Sequence changes in a four-helix minibinder against a Bacteroidota RNA methyltransferase

The target is an RNA methyltransferase from Bacteroidota, and the sequence used here may be a single domain of it. The binder is a minibinder of 81 residues.

Target sequence: MAYDETLAKRVRAALAPVKAVEEKKMFGGLAFMVRGKMCINISDDRLMCRFDPALEKQIAAKTGYQPMIMRGRVLKGYCLVDAGGYQKQKGFDFWIKLVLDFNARL

Starting binder sequence: QKIKSEKEALNLALDLFAKNIKKYLKKHGKKISEKELMEIIEKTIKELDEKTQGKYSKEILDEVRDFLKDMFGGDYDKILQ

Predicted starting complex, target first:
């Protein structure tokens, strides 16, 4: 498996009250689609979060943030989050709220 | 081995997609409609297939196409900016 199943169980539980959630396996990871839009993914032991690009500078200062790089540039509105950012429940809850707030506006 | 090939295809596709998005924005401004996004994705997949001389199966190209649609669907007007 190319994604942490314990982390997947945590995300699944956090999204349980959310309507229209589908899971898609892709490229060895696990994507959580909400209303047909990619919301949050798991790749190995990291979250991939989709969020409001206008928040990039603020989010870049958060513990566990890692930039998602494409063609040598930061892909704004997408980031990776390592265990330091999600291991404690408070951090995990922050990232879950962040991705759901953005998904609601799509 | 299949997962490595799929990830390679995705990385190449993301590079081509970023180029095509930047070219589109330079020509047409900041915002891309959903229809325009799908057209750019299809162009990107066609370019990937052509530039790699059919190295990747239809299944892999379809997975890459679906990923791009899923990843960038919705509000993406600030991608790569």
């Amino acid at each position: 498996m190319a994604y942490d199943e314990t982390l997947a169980k945590r995300v699944r539980a956090a999204l349980a009250p959310v309507k229209a959630v589908e899971e898609k396996k892709m490229f060895g990871g696990l994507a959580f689609m909400v209303r047909g839009k990619m919301c949050i993914n798991i790749s190995d032991d990291r979250l991939m979060c989709r969020f409001d690009p206008a928040l990039e500078k603020q989010i870049a200062a958060k513990t566990g943030y890692q930039p998602m790089i494409m063609r040598g540039r930061v892909l704004k509105g997408y980031c990776l989050v390592d265990a330091g950012g999600y291991q404690k429940q408070k951090g995990f809850d922050f990232w879950i709220k962040l991705v759901l707030d953005f998904n609601a506006r799509l | 081995q299949k997962i490595k090939s799929e990830k390679e295809a995705l990385n190449l596709a993301l590079d081509l997609f970023a180029k095509n998005i930047k070219k589109y924005l330079k020509k047409h401004g900041k915002k891309i409609s959903e229809k325009e996004l799908m057209e750019i994705i299809e162009k990107t997949i066609k370019e990937l297939d052509e530039k790699t001389q059919g190295k990747y199966s239809k299944e892999i190209l379809d997975e890459v196409r679906d990923f791009l649609k899923d990843m960038f669907g919705g509000d993406y007007d600030k991608i790569l900016q």

The site on the target combines a greasy surface with a basic one. Target residues M26, F27, M33, M38, M48, M68, M70, L75 and Y78 supply most of the hydrophobic area, while K24, R50, R71, R73 and K76 supply positive charge. The starting binder covers this site mainly with helix 1 and helix 3. Its L10, V64 and F67 lie against target F27, its M71 sits among target M38, M48, M68 and Y78, and its D70 forms a salt bridge with target K24. The short helix 4 and the C-terminal tail lie near target P53, M70 and L75. Structures and outcomes alike are computed, not measured: each verdict on binding reflects how favourably a structure-prediction model rates the interface of that mutant. Each mutant is built on the incumbent, the best design so far.

Mutant 1. Assuming the binder acquires I3->L, K22->D and E63->M, the complex with the target is predicted to be far more stable. All three positions face the target from helices 1 and 3. I3 only grazes target F27, whereas L3 lies firmly against F27 and G28. K22 sits close to target R73, a pairing of like charges, and D22 replaces it with a salt bridge to the same arginine. E63 rests against F27, and M63 keeps only a light touch there. Elsewhere, the backbone hydrogen bonds from binder M71 and G73 to target R50 disappear, and binder F72 exchanges target Y78 for M70. Turning a repulsion into an attraction at position 22 is a plausible contributor, but the three mutations arrive together and their shares cannot be separated. All three are carried forward in the new incumbent.

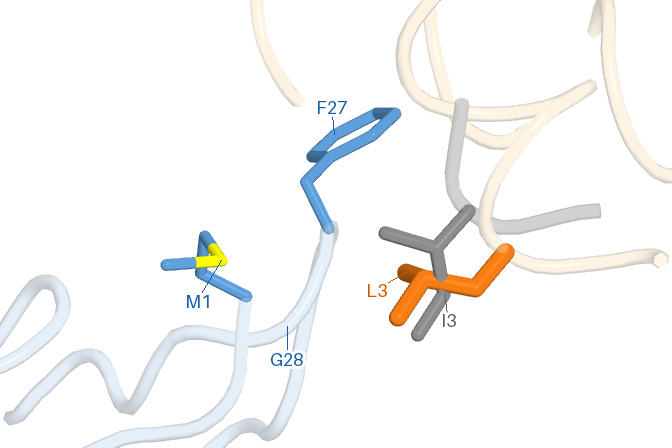
Close-up of I3->L, with the old side chain in gray, the new one in orange and target residues M1, F27 and G28 in blue. These views use one predicted model apiece and draw its polar contacts as dashes; only those that persist from model to model count as bonds in the text.

Mutant 2. In silico, the D15->E variant's affinity is on par with that of the incumbent. Position 15 lies on helix 1, where D15 makes slight contact with target R71, and E15 does the same. Two salt bridges appear elsewhere, from binder D22 to target R71 and from binder D75 to target R50, without a visible gain in the prediction. The likely reason for the tie is that both side chains carry the same negative charge beside an arginine. The incumbent keeps D15.

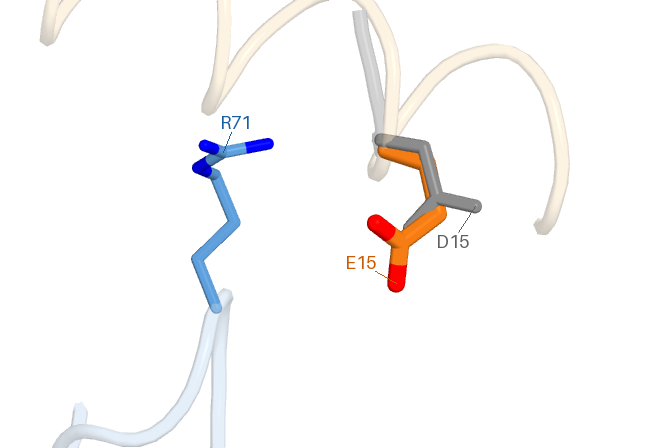
Close-up of D15->E beside target residue R71.

Mutant 3. Curator note: with Y76->F in place, the binder is predicted to bind the target worse. Position 76 is on helix 4, and neither the tyrosine nor the phenylalanine holds a steady contact with the target in these models. The mutation removes a single hydroxyl group and leaves the aromatic ring. The contacts do not explain the decline. The incumbent keeps Y76.

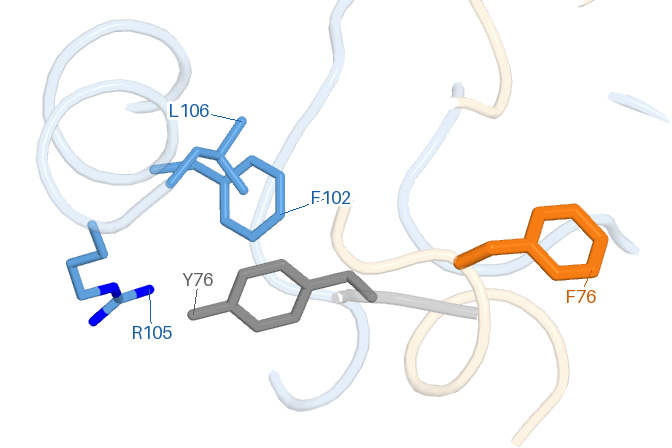
Close-up of Y76->F, with target residues F102, R105 and L106.

Mutant 4. Assuming the binder acquires Y76->W, the complex with the target is predicted to be far less stable. The larger tryptophan grazes target Y78, where binder Y76 has no steady contact, and the backbone of binder G73 regains its hydrogen bond to target R50. Both changes would look favourable on paper, so the contacts again leave the result unexplained. Phenylalanine and tryptophan both lack the tyrosine hydroxyl, which may therefore matter here, though no contact in these models proves it. The mutation is dropped.

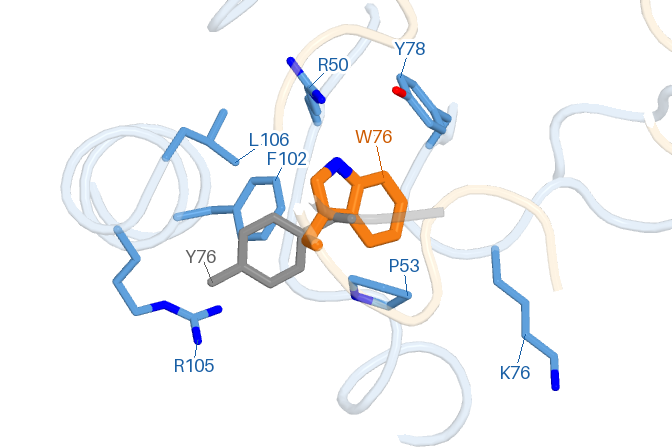
Close-up of Y76->W, with target residues R50, P53, K76, Y78, F102, R105 and L106.

Mutant 5. In silico, the affinity of the variant with A18->K, D70->N and M71->F declines sharply relative to the incumbent. A18, on helix 1, lies against target M70 and R71, whereas K18 holds no steady contact. On helix 3, D70 forms a salt bridge with target K24 and rests on M33; N70 loses the salt bridge but touches M33 and M38. M71 sits against target M68 and Y78, and F71 covers more, reaching M38, M48, M68, L75 and Y78 while its backbone keeps the hydrogen bond to Y78. The extra aromatic contact evidently does not rescue the mutant. Two of the mutations make the binder less negative against a basic site, which may be part of the cause, but the three effects are not resolved. None is carried forward.

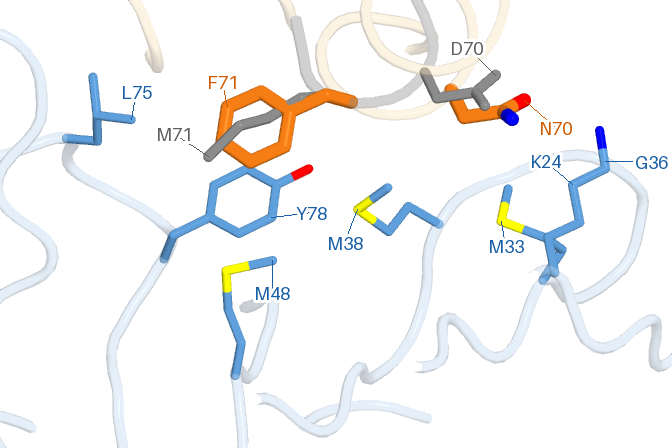
Close-up of D70->N and M71->F, with target residues K24, M33, G36, M38, M48, L75 and Y78.

Mutant 6. Curator note: with F17->V, F67->W and Y76->S in place, the binder is predicted to bind the target much worse. F17, on helix 1, grazes target M70, and V17 does no more. F67, on helix 3, lies against target M26, F27 and M38, and W67 covers the same three residues. Neither Y76 nor S76 has a steady contact, while the backbone of binder G73 gains a hydrogen bond to target R50. The contacts hardly change and do not account for so large a loss. It is the third replacement of Y76 to accompany a decline, but here the other two mutations could equally be responsible. The incumbent stands.

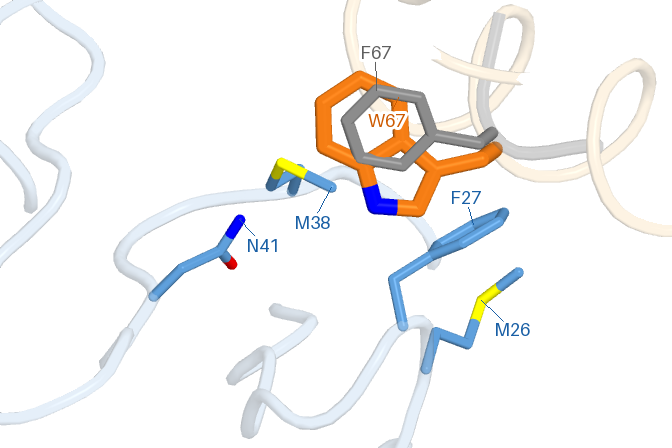
Close-up of F67->W, with target residues M26, F27, M38 and N41.

Mutant 7. Assuming the binder acquires L10->H, L14->Y and F67->Y, the complex with the target is predicted to be far less stable. L10 and H10 both lie against target F27. L14 skims target M70, and Y14 skims M68, M70 and L75. Y67 keeps target M26 and F27 but gives up M38. Several contacts are gained: binder F17 on target M70, a salt bridge from binder D22 to target R71, and a backbone hydrogen bond from binder G73 to target R50. One possible reason is that all three side chains become more polar against a largely greasy surface, but the mutant does not show which of them matters. The incumbent is unchanged.

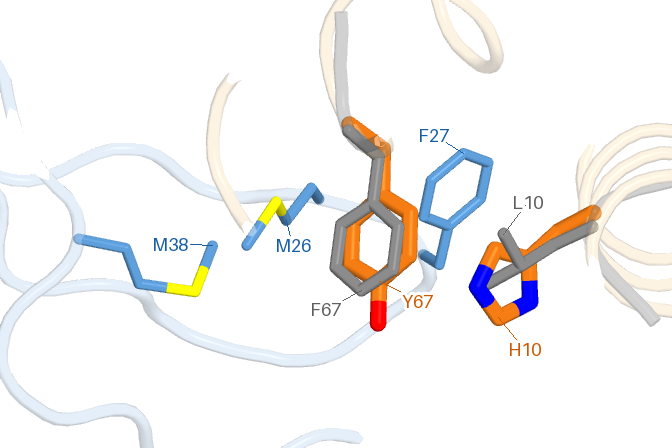
Close-up of L10->H and F67->Y, with target residues M26, F27 and M38.

Mutant 8. In silico, the I79->L variant's affinity declines relative to the incumbent. Position 79 is near the end of helix 4. I79 rests against target L75, whereas L79 only brushes target K76. Binder F72 gains contact with target Y78, and the backbone of binder G73 gains a hydrogen bond to target R50. The loss of a hydrophobic partner for residue 79 probably outweighs these gains. Although the two side chains are equal in size and greasiness, they are not interchangeable here, and I79 is retained.

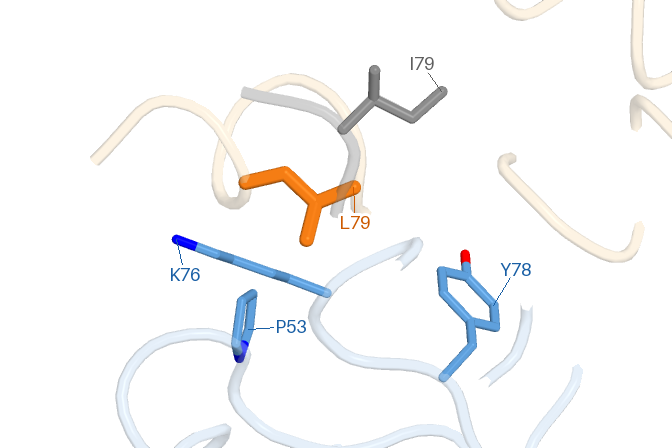
Close-up of I79->L, the old binder laid onto the new pose, with target residues P53, K76 and Y78.

Mutant 9. Curator note: with V64->Q in place, the binder is predicted to bind the target worse. Position 64 is on helix 3, and both V64 and Q64 lie against target F27. The contact survives but its character changes, since a polar amide now faces an aromatic ring. That mismatch in polarity is the likely reason for the decline. The incumbent keeps V64.

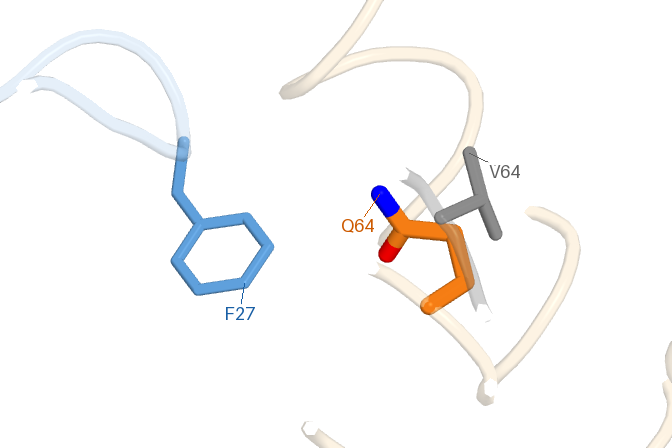
Close-up of V64->Q against target residue F27.

Mutant 10. Assuming the binder acquires E6->M, the complex with the target is predicted to be far less stable. E6, on helix 1, rests against target F27, and so does M6. A salt bridge from binder D22 to target R71 appears as well. Nothing in these contacts explains a large loss. The removal of a negative charge near a basic target may contribute, but E6 has no salt bridge in the model to support that reading. E6 stays.

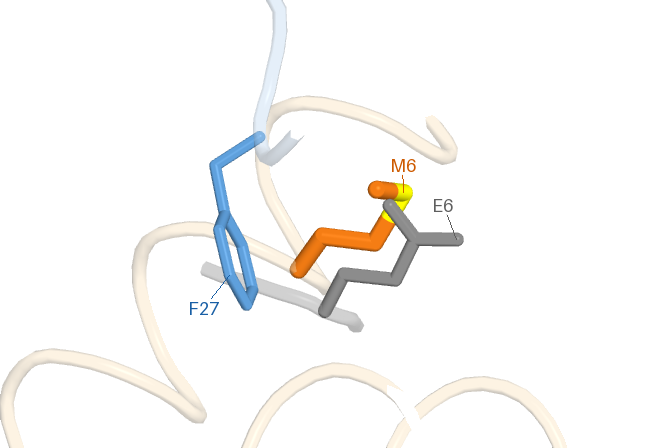
Close-up of E6->M against target residue F27.

Mutant 11. In silico, the A18->F variant's affinity improves over the incumbent. On helix 1, the small A18 lies against target M70 and R71, and F18 covers both and reaches R73 as well. Binder N11 and L14 now also rest on target R71. Binder F67 exchanges target M38 for M70, and binder F72 lets go of M70. The larger aromatic surface over a methionine and two arginines is the probable source of the gain. F18 is carried forward in the new incumbent.

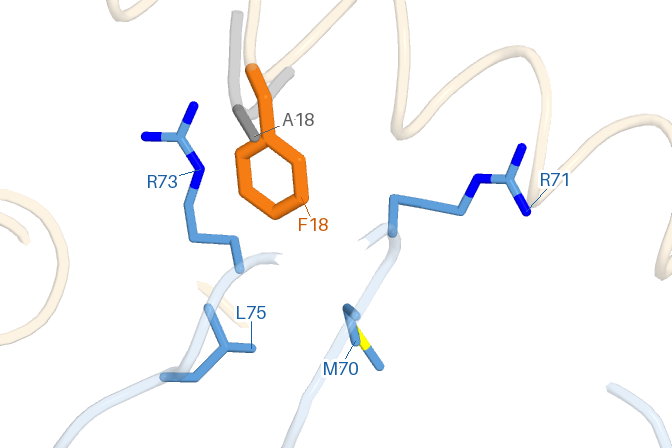
Close-up of A18->F, with target residues M70, R71, R73 and L75.

Mutant 12. Curator note: with D77->A in place, the binder is predicted to bind the target better. Position 77 is on helix 4, and neither D77 nor A77 has a steady contact with the target. The differences lie beside it: the side chain of binder Y76 now hydrogen-bonds to the backbone of target K76 and rests on target Y78, and binder I79 settles against target P53, while binder K78 leaves P53. The benefit therefore appears to be indirect, through its neighbours on helix 4. A77 is carried forward, so the incumbent now holds L3, D22, M63, F18 and A77.

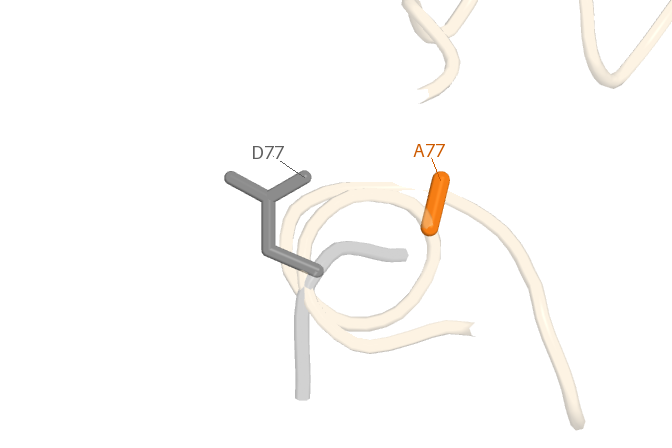
Close-up of D77->A, the old binder laid onto the new pose, with no target residue close enough to be drawn.

Mutant 13. Assuming the binder acquires K35->E, the complex with the target is predicted to be as stable as before. Position 35 is on helix 2, and neither side chain has a steady contact with the target. The charge is reversed, but probably too far from the interface to matter. K35 remains.

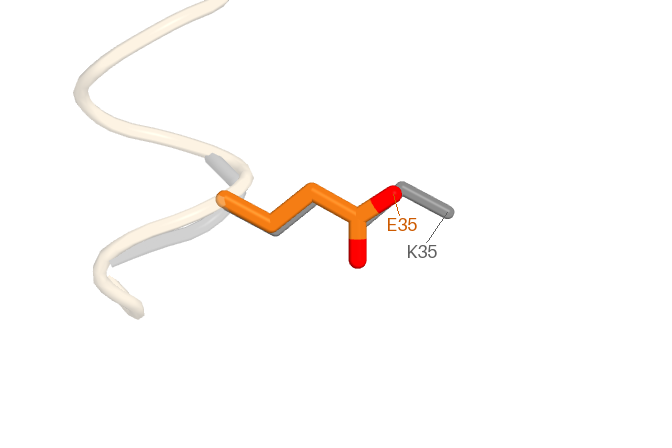
Close-up of K35->E, with no target residue close enough to be drawn.

Mutant 14. In silico, the F67->Y variant's affinity is on par with that of the incumbent. F67 and Y67 both lie against target M26, F27 and M70. Binder M71 exchanges target M70 for M38, and binder F72 picks up M70. The preserved aromatic ring likely explains the tie. This mutation also occurs in mutant 7; tested alone it is harmless, which shifts suspicion there towards L10->H and L14->Y, though the incumbent has changed since. F67 is kept.

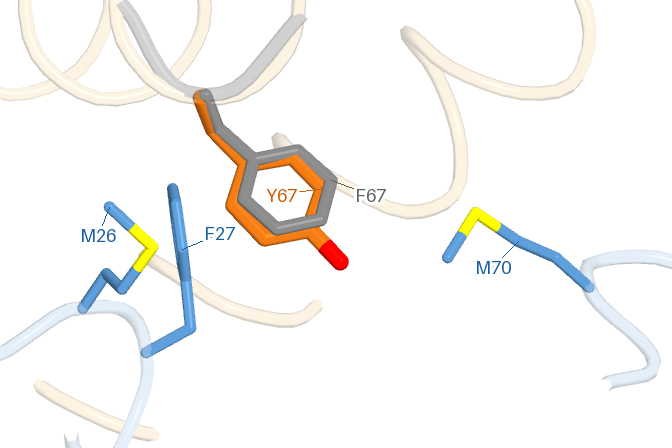
Close-up of F67->Y, with target residues M26, F27 and M70.

Mutant 15. Curator note: with D70->Y, D75->S and K78->A in place, the binder is predicted to bind the target worse. D70 has a salt bridge with target K24 and touches M33; Y70 gives up the salt bridge and spreads over K24, M26, M33 and M38. On helix 4, D75 grazes target L106, while S75 lies against F102, and A78 gains contact with P53, which K78 lacks. Binder M63 also reaches target M26, and the backbone of binder G73 hydrogen-bonds to target R50. Contacts are mostly gained, so the lost salt bridge is a candidate cause, though not an isolated one. The incumbent stands.

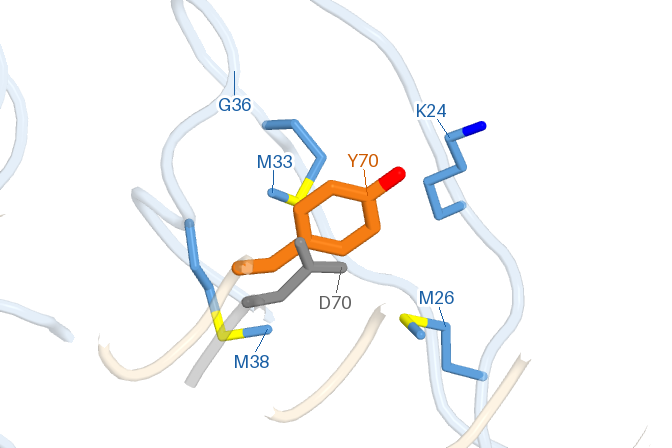
Close-up of D70->Y, with target residues K24, M26, M33, G36 and M38.

Mutant 16. Assuming the binder acquires E59->S, D70->Y and G74->D, the complex with the target is predicted to be as stable as before. Position 59, on helix 3, has no steady contact in either form. Y70 again trades the salt bridge with target K24 for contact with K24, M26, M33 and M38. G74, in the loop before helix 4, touches nothing, whereas D74 forms salt bridges with target K37 and R50. Binder M63, K78 and I79 gain target M26, P53 and L75 respectively. Against this, binder F18 loses L75, M71 loses M48, and Y76 loses its hydrogen bond to the backbone of target K76. The new acid at 74 may compensate for the one removed at 70, but the combination does not prove it. None of the three is adopted.

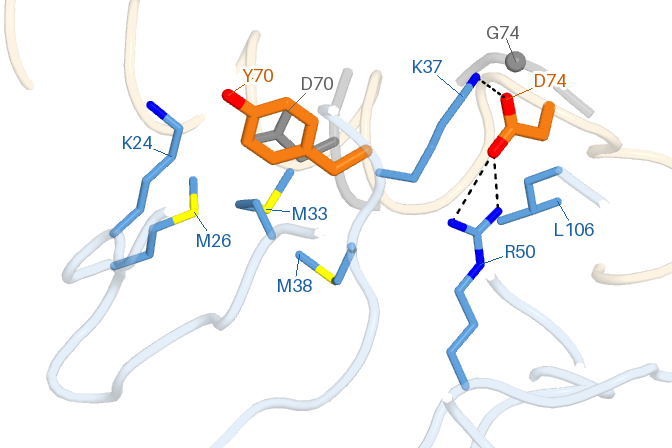
Close-up of D70->Y and G74->D, with target residues K24, M26, M33, K37, M38, R50 and L106.

Mutant 17. In silico, the Q81->N variant's affinity is on par with that of the incumbent. Residue 81 is the last of the binder, and in both forms its backbone hydrogen-bonds to target R73. Because that bond does not come from the side chain, shortening the amide side chain plausibly costs nothing. Q81 is retained.

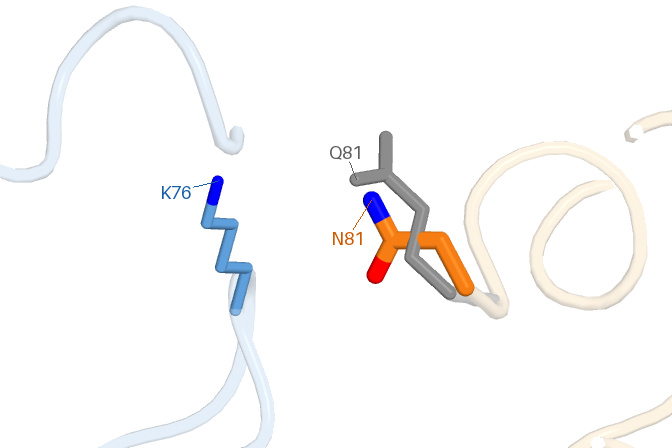
Close-up of Q81->N, with target residue K76.

Mutant 18. Curator note: with D75->S in place, the binder is predicted to bind the target the same. D75 grazes target L106, and S75 grazes R50 and L106. Contacts this light probably leave little to lose. The mutation is also part of mutant 15, and its neutrality alone suggests that the decline there owes more to D70->Y, K78->A or the combination. D75 is kept.

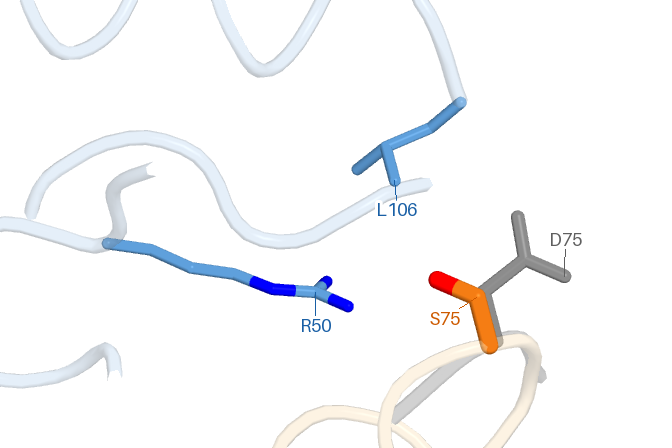
Close-up of D75->S, with target residues R50 and L106.

The best design overall is mutant 12, which carries I3->L, A18->F, K22->D, E63->M and D77->A and is predicted to bind far better than the starting binder.

Final binder sequence: QKLKSEKEALNLALDLFFKNIDKYLKKHGKKISEKELMEIIEKTIKELDEKTQGKYSKEILDMVRDFLKDMFGGDYAKILQ

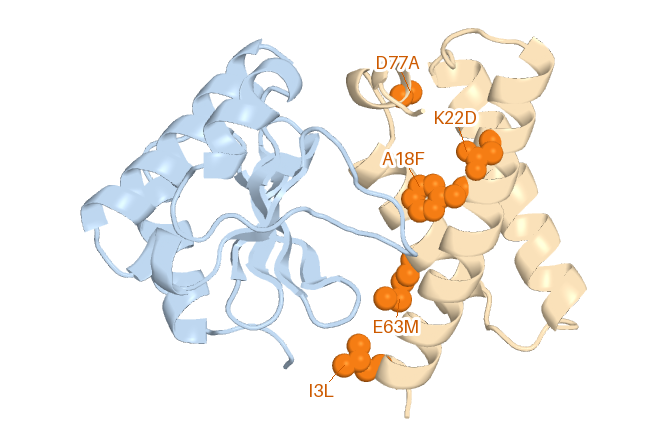
The whole final complex, with the target in pale blue, the binder in pale orange and the side chains that differ from the start as orange spheres.

What this target wants from a binder, as far as the predictions show, is greasy and aromatic cover over its methionines and F27, with acids placed against its basic residues. Around target F27, the predictions favor L3, L10 and V64; glutamine at 64 is disfavored, and histidine at 10 appears only in a failing combination. E6 also belongs to this patch and should stay, although its contact does not show why methionine is so much worse. Position 67 needs an aromatic ring, with phenylalanine and tyrosine equivalent in the final background and tryptophan untested alone. Position 18 favors a large aromatic over target M70, R71 and R73; lysine there is doubtful, having been tried only in company.

For charge, an acid suits position 15, where aspartate and glutamate are equivalent, and probably position 22, where aspartate pairs with target R73. An acid at 70 pairs with target K24 and is the safer choice, though tyrosine is tolerated in one combination that adds an acid at 74. On helix 4, the predictions favor Y76 over phenylalanine and tryptophan, I79 over leucine, and alanine over aspartate at 77. Positions 35, 75 and 81 tolerate the changes tried. The main things to avoid are a positive charge facing the target's arginines, polar side chains against F27, and the assumption that more contacts mean better binding, since several mutants here gain contacts and are still predicted to be weaker.